# Shaping a Helical Minibinder Against a DUF2508 Protein

A tyrosine, with its broad ring and polar tip, stands out on a helical face of the target, a DUF2508 domain-containing protein from Oscillospiraceae. The binder is a 68-residue miniprotein.

Target sequence: MTEINRYREPQKEAPRETLWEELDRVNRELNRAEELFNVVTEDALIEACTYRIQTLLTYRTYLLRMARQQAPSAQPVSAAL

Starting binder: MDKIKELNEKLENTPPAELSFSTVRELVDAYMPILDKVEAGEKLSDDEKLYIRNFSKLLRATMKILSQ

Predicted structure:
Amino acid sequence: MTEINRYREPQKEAPRETLWEELDRVNRELNRAEELFNVVTEDALIEACTYRIQTLLTYRTYLLRMARQQAPSAQPVSAAL
Amino acid sequence: MDKIKELNEKLENTPPAELSFSTVRELVDAYMPILDKVEAGEKLSDDEKLYIRNFSKLLRATMKILSQ
Repeated sequence: MTEINRYREPQKEAPRETLWEELDRVNRELNRAEELFNVVTEDALIEACTYRIQTLLTYRTYLLRMARQQAPSAQPVSAAL
Repeated sequence: MDKIKELNEKLENTPPAELSFSTVRELVDAYMPILDKVEAGEKLSDDEKLYIRNFSKLLRATMKILSQ
């Protein structure tokens, strides 16, 4: 039984995954897709890589916009670099 | 459980502005294996072809909103 004394203010946190983890995954998949695009020479493979990259770039932009909206004015904890 | 049929129903019955983050992530995650099939030259089911059409409409609308 866990007692919580923070019922006064609801949190706006993502329930499962953080947007940072999803951005990391998308960036990794983009790097992988870009590496493949640099070595493929078949037209059909080039088209498939292009669709994948286009989808990942759009999704990444969506995630960045979500991150700005969820905590745009909140002080970044460790993003002082 | 037919994930693609479920996601097609969500796309057709839920306005894009009402899609949650977790639903958007599911939609993207379901799209990538379909691209894998295309890359391998595999035939797509009717549900998968419908999904490409529905997802492409969502993707184009999202790109337009995000750019302006």

All structures and outcomes here are computed, and none has been confirmed by experiment. Each candidate makes one or more swaps in the incumbent, the best binder so far, and is compared with it.

## The binder's second and third helices

The binder with V24I/E39R/F55Y/I65A is predicted to underperform the incumbent, here the starting design. Helix 2 receives a larger branched side chain and a charge reversal, while helix 3 gains a hydroxyl and loses hydrophobic bulk. Neither design has a reliable placement on the target, so contacts cannot explain the loss.

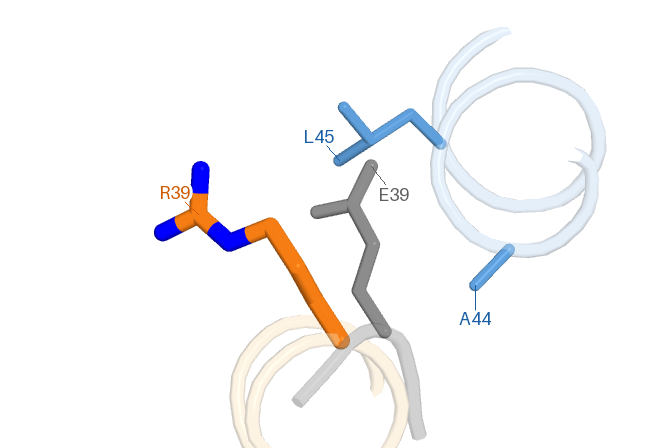
E39R near target A44 and L45, with the old binder laid onto the new pose, the old side chain gray, the new one orange and target residues blue. Here and below, any dashes link polar atoms that lie close in one sampled model; the text follows the consensus of the predictions, so the two can differ.

Variant L59T, modelled against the target, shows a loss in affinity. Threonine is smaller, more polar and less suited to a helix than leucine, so helix 3 may lose either stability or useful nonpolar surface. The binding geometry remains uncertain.

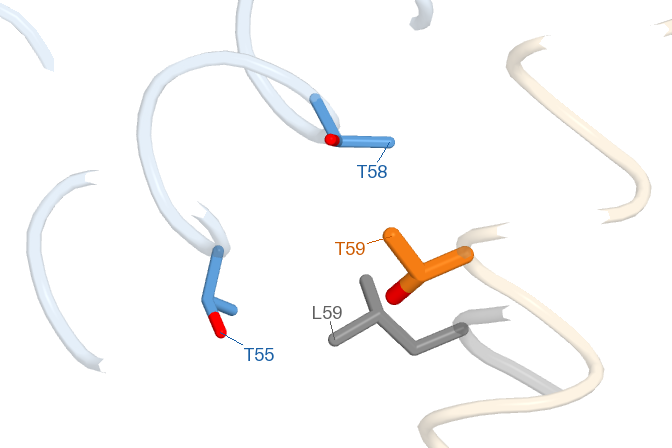
L59T beside target T55 and T58.

It seems from the prediction that the F21I/V28T variant binds less strongly than the incumbent. Helix 2 gives up an aromatic ring and trades a methyl for a hydroxyl. Both swaps reduce its hydrophobic surface, but neither is tested alone and no dependable contacts emerge.

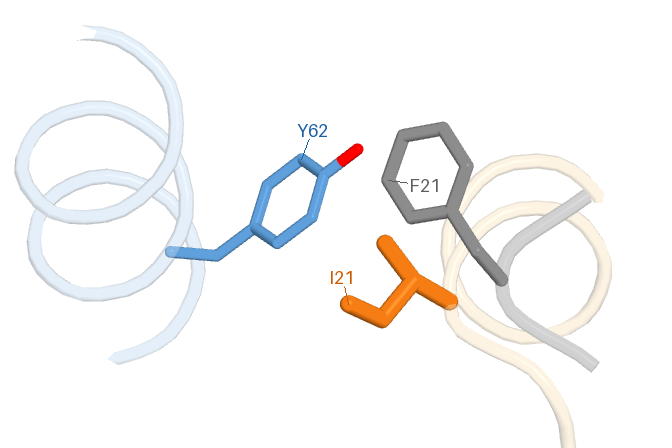
F21I near target Y62, with the old binder laid onto the new pose.

Predicted binding after D29N/L35M/M63F/L66E is tentatively reduced. Helix 2 loses a negative charge and gains a flexible methionine, while helix 3 takes on a ring and replaces a leucine with an acid. With the complex still unresolved, the cause is unclear.

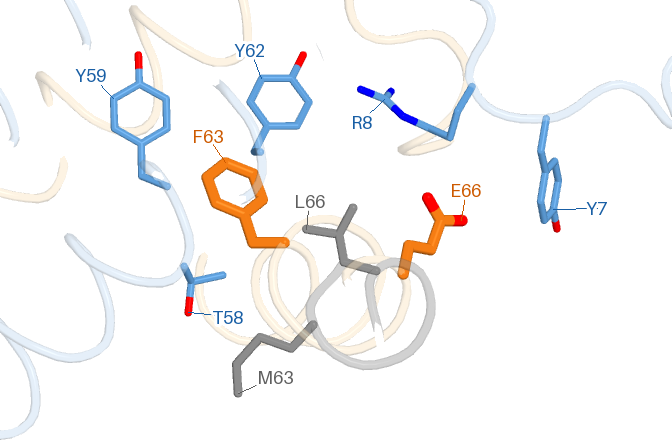
L66E and M63F with target Y7, R8, T58, Y59 and Y62, the old binder superimposed on the new pose.

The binder with F21N/V28G/Y31I/L59I is expected to fall short of the incumbent. Helix 2 loses two aromatic rings and acquires a glycine, which tends to loosen helices, while the helix 3 swap moves a branch closer to the backbone. Any of these could matter, and there is no trustworthy pose to consult.

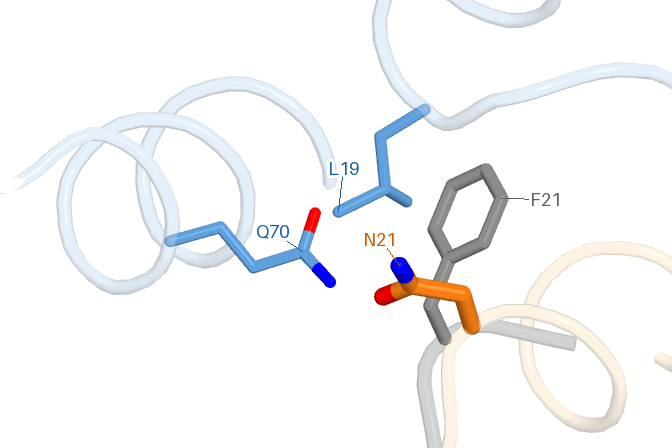
F21N near target L19 and Q70, with the old binder laid onto the new pose.

Variant L35M, assessed alone, gives a computed loss in affinity. Methionine keeps this helix 2 position hydrophobic but is more flexible than leucine. The branched shape may be preferable, though no firm contacts support that inference.

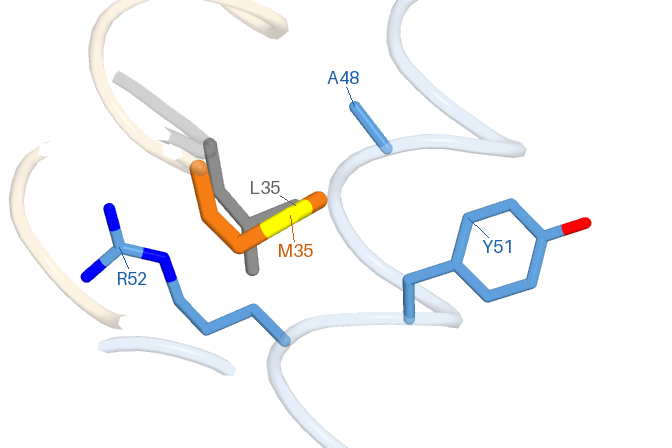
L35M beside target A48, Y51 and R52.

## Binder position 25 and its surroundings

The R25T variant appears, by prediction, to bind less strongly than the incumbent. A long, positive side chain on helix 2 becomes short and neutral, so charge, reach or helix stability may be at stake. Neither version docks convincingly, and the starting design remains the incumbent.

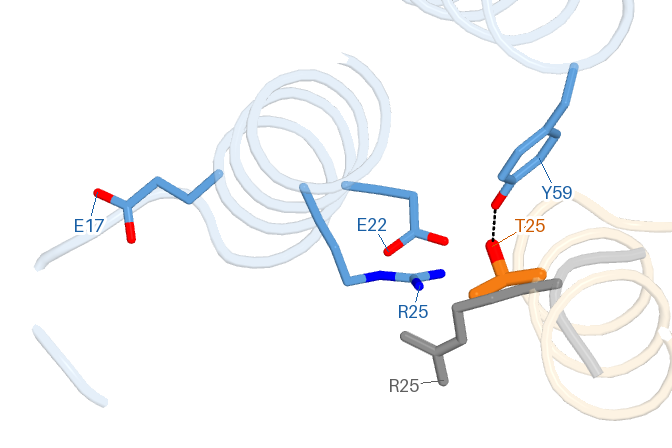
Binder R25T among target E17, E22, R25 and Y59.

Binding after R25K is predicted to improve greatly, and this candidate becomes the incumbent. The binder now takes a well-defined position, in which its K25 rests against target E22 and forms a salt bridge with it, close to the positive target R25. Lysine may suit this mixed patch because it keeps the charge that threonine lacks without bringing a bulky guanidinium group up to the target's own arginine.

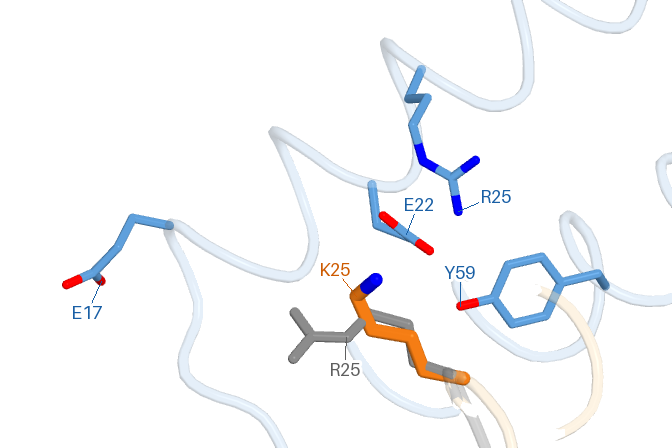
Binder R25K among target E17, E22, R25 and Y59.

The binder with V24K/K25R/V28L/D29Q is predicted to underperform the incumbent by a wide margin. Beforehand, binder V24 lies against target Y59 and Y62, binder V28 against target Y59, and binder K25 and D29 pair with target E22 and R25, respectively. Afterward, the placement is uncertain again. The returning arginine is one suspect, but a charge against the tyrosines, added bulk or the neutralized aspartate could also contribute.

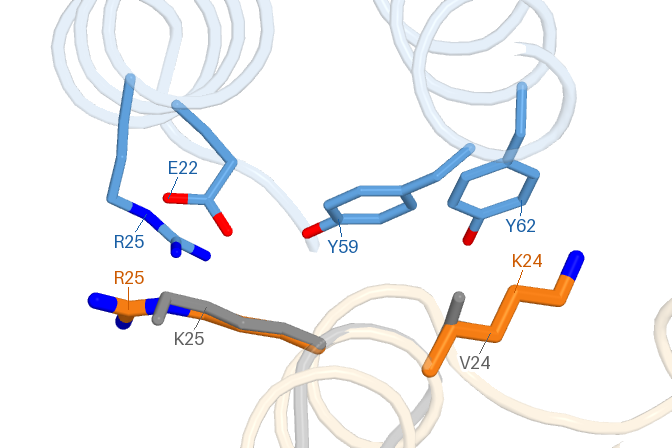
K25R and V24K near target E22, R25, Y59 and Y62, with the variant laid onto the earlier design's pose.

## The ends of the interface

Variant S20N/D29I/E39D/L66V, modelled against the target, shows a large loss in affinity. In the incumbent, binder loop residue S20 grazes target Y62, and binder D29 pairs with target R25. Binder E39 lies against target L45 and A48 and forms a salt bridge with R52, while binder L66 meets target T58, T61 and R65. The candidate has no settled pose, perhaps because removing one acid and shortening two other side chains weakens several anchors together.

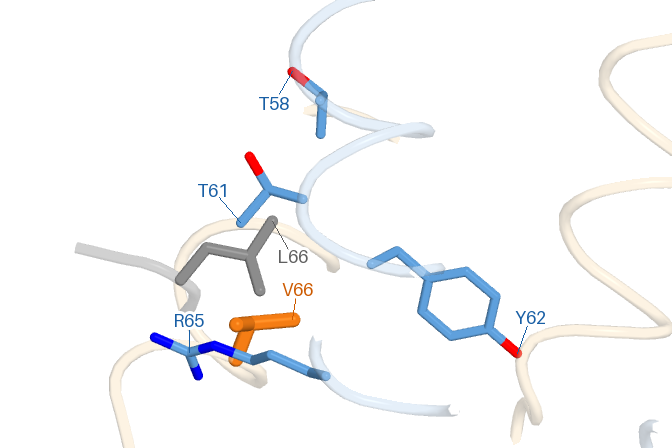
L66V near target T58, T61, Y62 and R65, with the variant laid onto the earlier design's pose.

It seems from the prediction that the V24I/I65L variant binds more strongly than the incumbent, and both swaps are kept. Binder I24 meets target Y59 and Y62 as valine did, possibly filling the space better. On helix 3, binder position 65 goes from brushing target R65 to making a backbone hydrogen bond with it. Neither swap can take sole credit. The gain comes even though binder K25 loses its salt bridge to target E22 and binder M63 leaves target Q54, so that salt bridge seems dispensable.

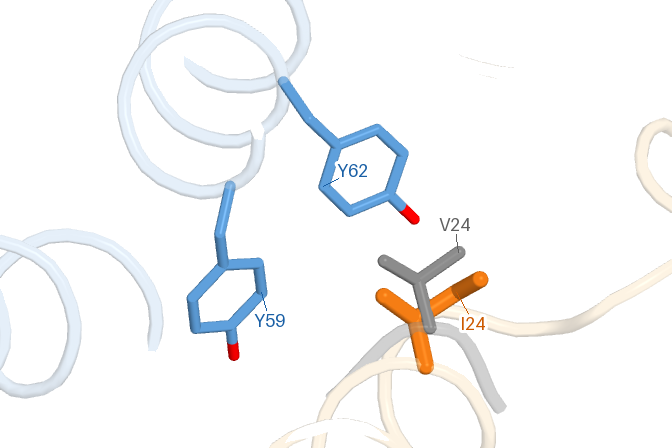
V24I beside target Y59 and Y62.

## The middle of helix 3

Computed binding after T62L is tentatively improved, and the swap is carried forward. Binder T62 sits against target T58, whereas the leucine only skims it, so the contacts do not explain the gain. Leucine's stronger preference for helices may steady this segment.

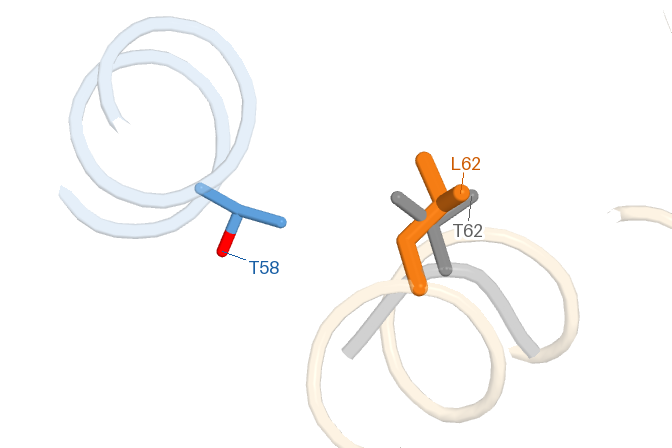
T62L beside target T58.

The binder with R60D is predicted to match the incumbent, which stays in place. Neither side chain keeps a lasting contact with the target, which probably explains why even a charge reversal is tolerated here.

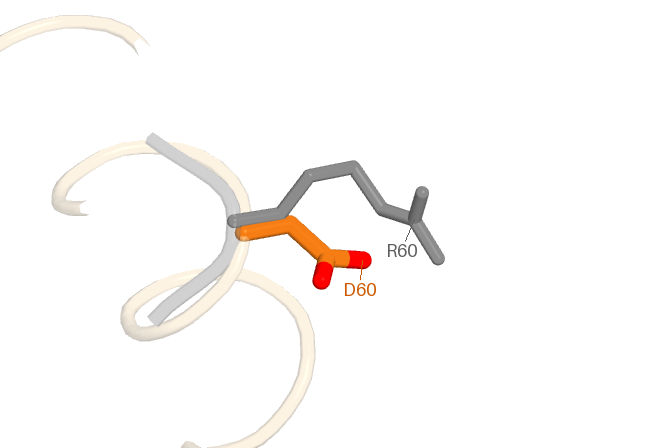
R60D, with no target residue close enough to be drawn.

## The nonpolar face of helix 2

Variant F21N/L27F/L59I/L62T gives a large computed loss in affinity. In the incumbent, binder F21 nestles among target A14, T18, L19 and L63, while binder L27 has no steady partner. Binder L59 meets target T55 and T58, and binder L62 skims the latter. The candidate cannot be placed reliably. A small amide seems a poor substitute for a ring in that mostly nonpolar patch, but the swaps also undo the favorable T62L.

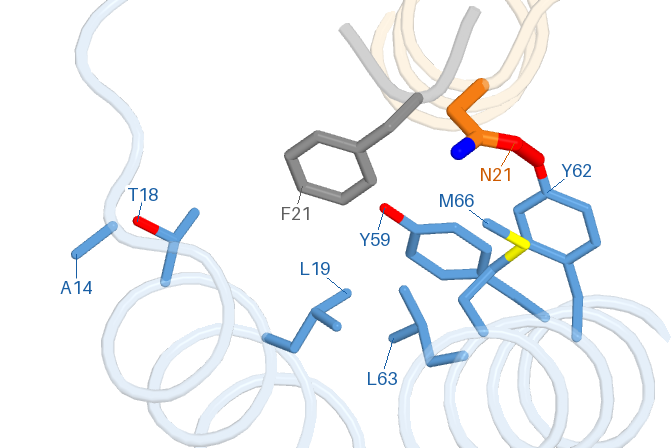
F21N with target A14, T18, L19, Y59, Y62, L63 and M66.

The E18R/F21W/D29E/L66Q variant appears, by prediction, to bind far less strongly than the incumbent. Binder loop position 18 has no stable contact in either form. Binder W21 keeps target T18 and L19 but exchanges A14 and L63 for Y62, suggesting that the larger ring fits differently. Binder E29 loses the salt bridge to target R25 while remaining near the negative E22.

On helix 3, binder Q66 keeps target T61 and hydrogen bonds to the backbone of T58, but gives up leucine's contacts with Y62 and R65. Binder L62 gains packing against target T58 and Y62, evidently too little to compensate.

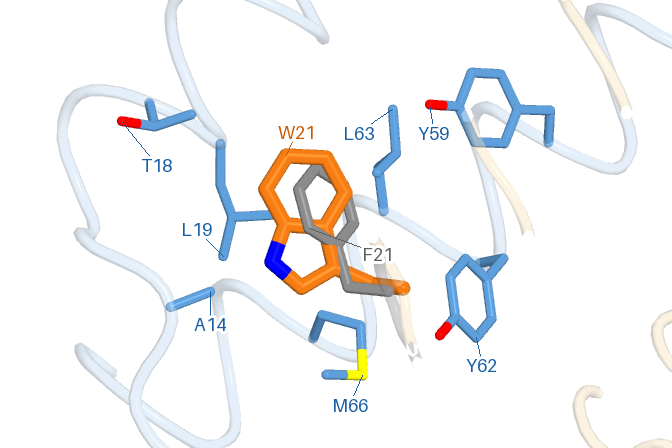
F21W with target A14, T18, L19, Y59, Y62, L63 and M66.

Predicted binding after M32Q is sharply reduced. Binder M32 lies against target R52, T55 and L56, and with glutamine the defined pose disappears. The two side chains are similar in length, so this single swap points to polarity: an amide is probably costly to bury where methionine fits comfortably.

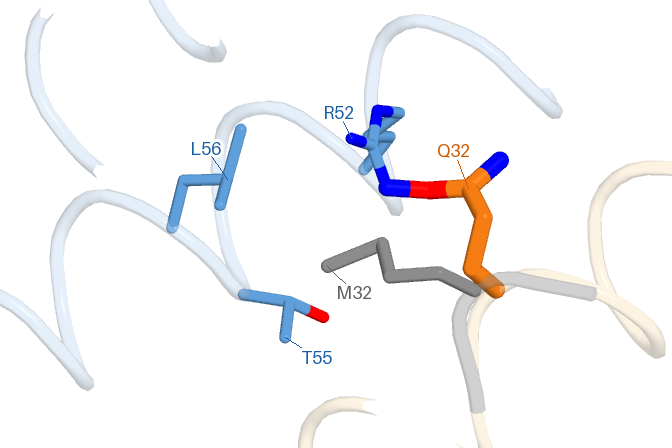
M32Q beside target R52, T55 and L56.

## Opposite target T58

The binder with A17E/P33A/L58F/M63Q is predicted to outbind the incumbent, and all four swaps are kept. Binder positions 17, 33 and 58 make no steady target contact before or after, although removing a proline may regularize helix 2. Binder Q63 retains methionine's packing against target T58 and adds a hydrogen bond to it, while binder L62 settles against target T58 and Y62. The gain belongs to the group.

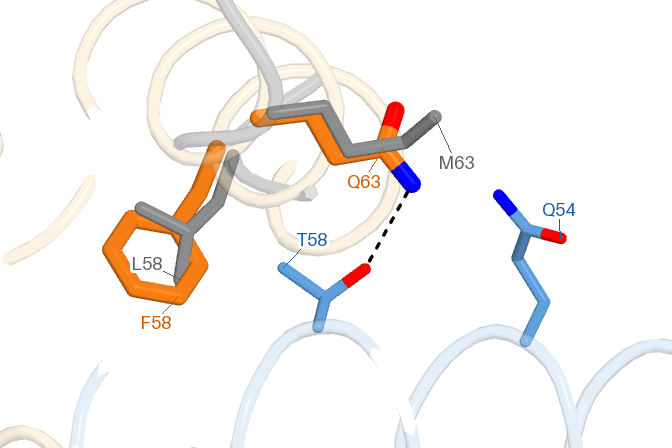
Binder M63Q and L58F with target Q54 and T58.

Variant Q63G, modelled against the target, shows essentially no change in affinity, so the incumbent stands. Glycine loses the hydrogen bond and most of the contact with target T58, and binder L65 loses its backbone hydrogen bond to target R65. Neither bond therefore seems essential, which cautions against crediting glutamine for the previous gain.

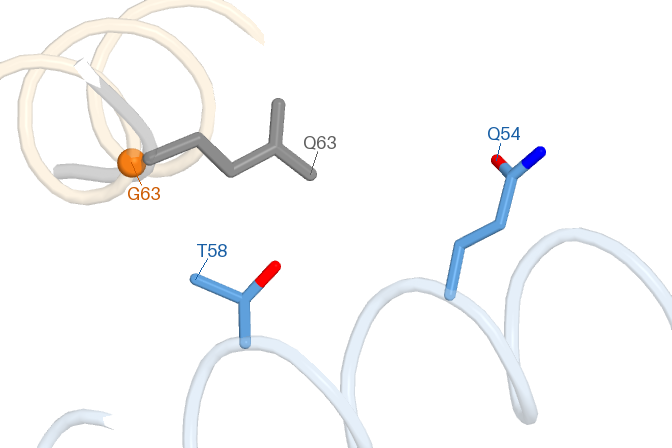
Q63G beside target Q54 and T58.

## The whole interface

The best design overall carries A17E/V24I/R25K/P33A/L58F/T62L/M63Q/I65L. It has a confidently modelled interface and is predicted to bind far better than the start.

Final binder: MDKIKELNEKLENTPPEELSFSTIKELVDAYMAILDKVEAGEKLSDDEKLYIRNFSKFLRALQKLLSQ

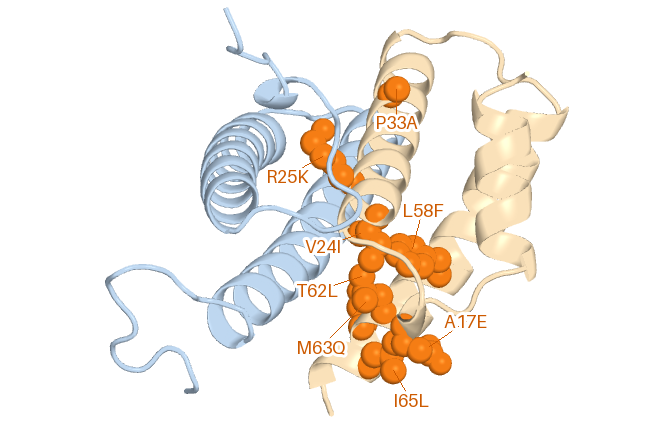
The final complex, with the target pale blue, the binder pale orange and side chains that differ from the start as orange spheres.

The predictions favor a hydrophobic stripe along binder helix 2: F21 in the patch around target L19, I24 and V28 against the target's tyrosines, M32 against target R52, T55 and L56, and L35 against target Y51 and R52. Single swaps support methionine at 32 and leucine at 35, while the other preferences rest on grouped swaps. Charged residues border the stripe, with lysine favored over arginine or threonine at binder position 25, binder D29 facing target R25, and binder D36 and E39 facing target R52.

On helix 3, the predictions favor leucines at binder positions 59, 62 and 66, along the target helix from T55 to R65. Binder position 60 tolerates a charge reversal, and 63 tolerates losing its side chain. The changes to avoid are polar substitutions at binder positions 32, 59 and 62 and, less certainly, replacing binder F21 or L66, placing a charge at 24, or altering the acids that meet the target's arginines.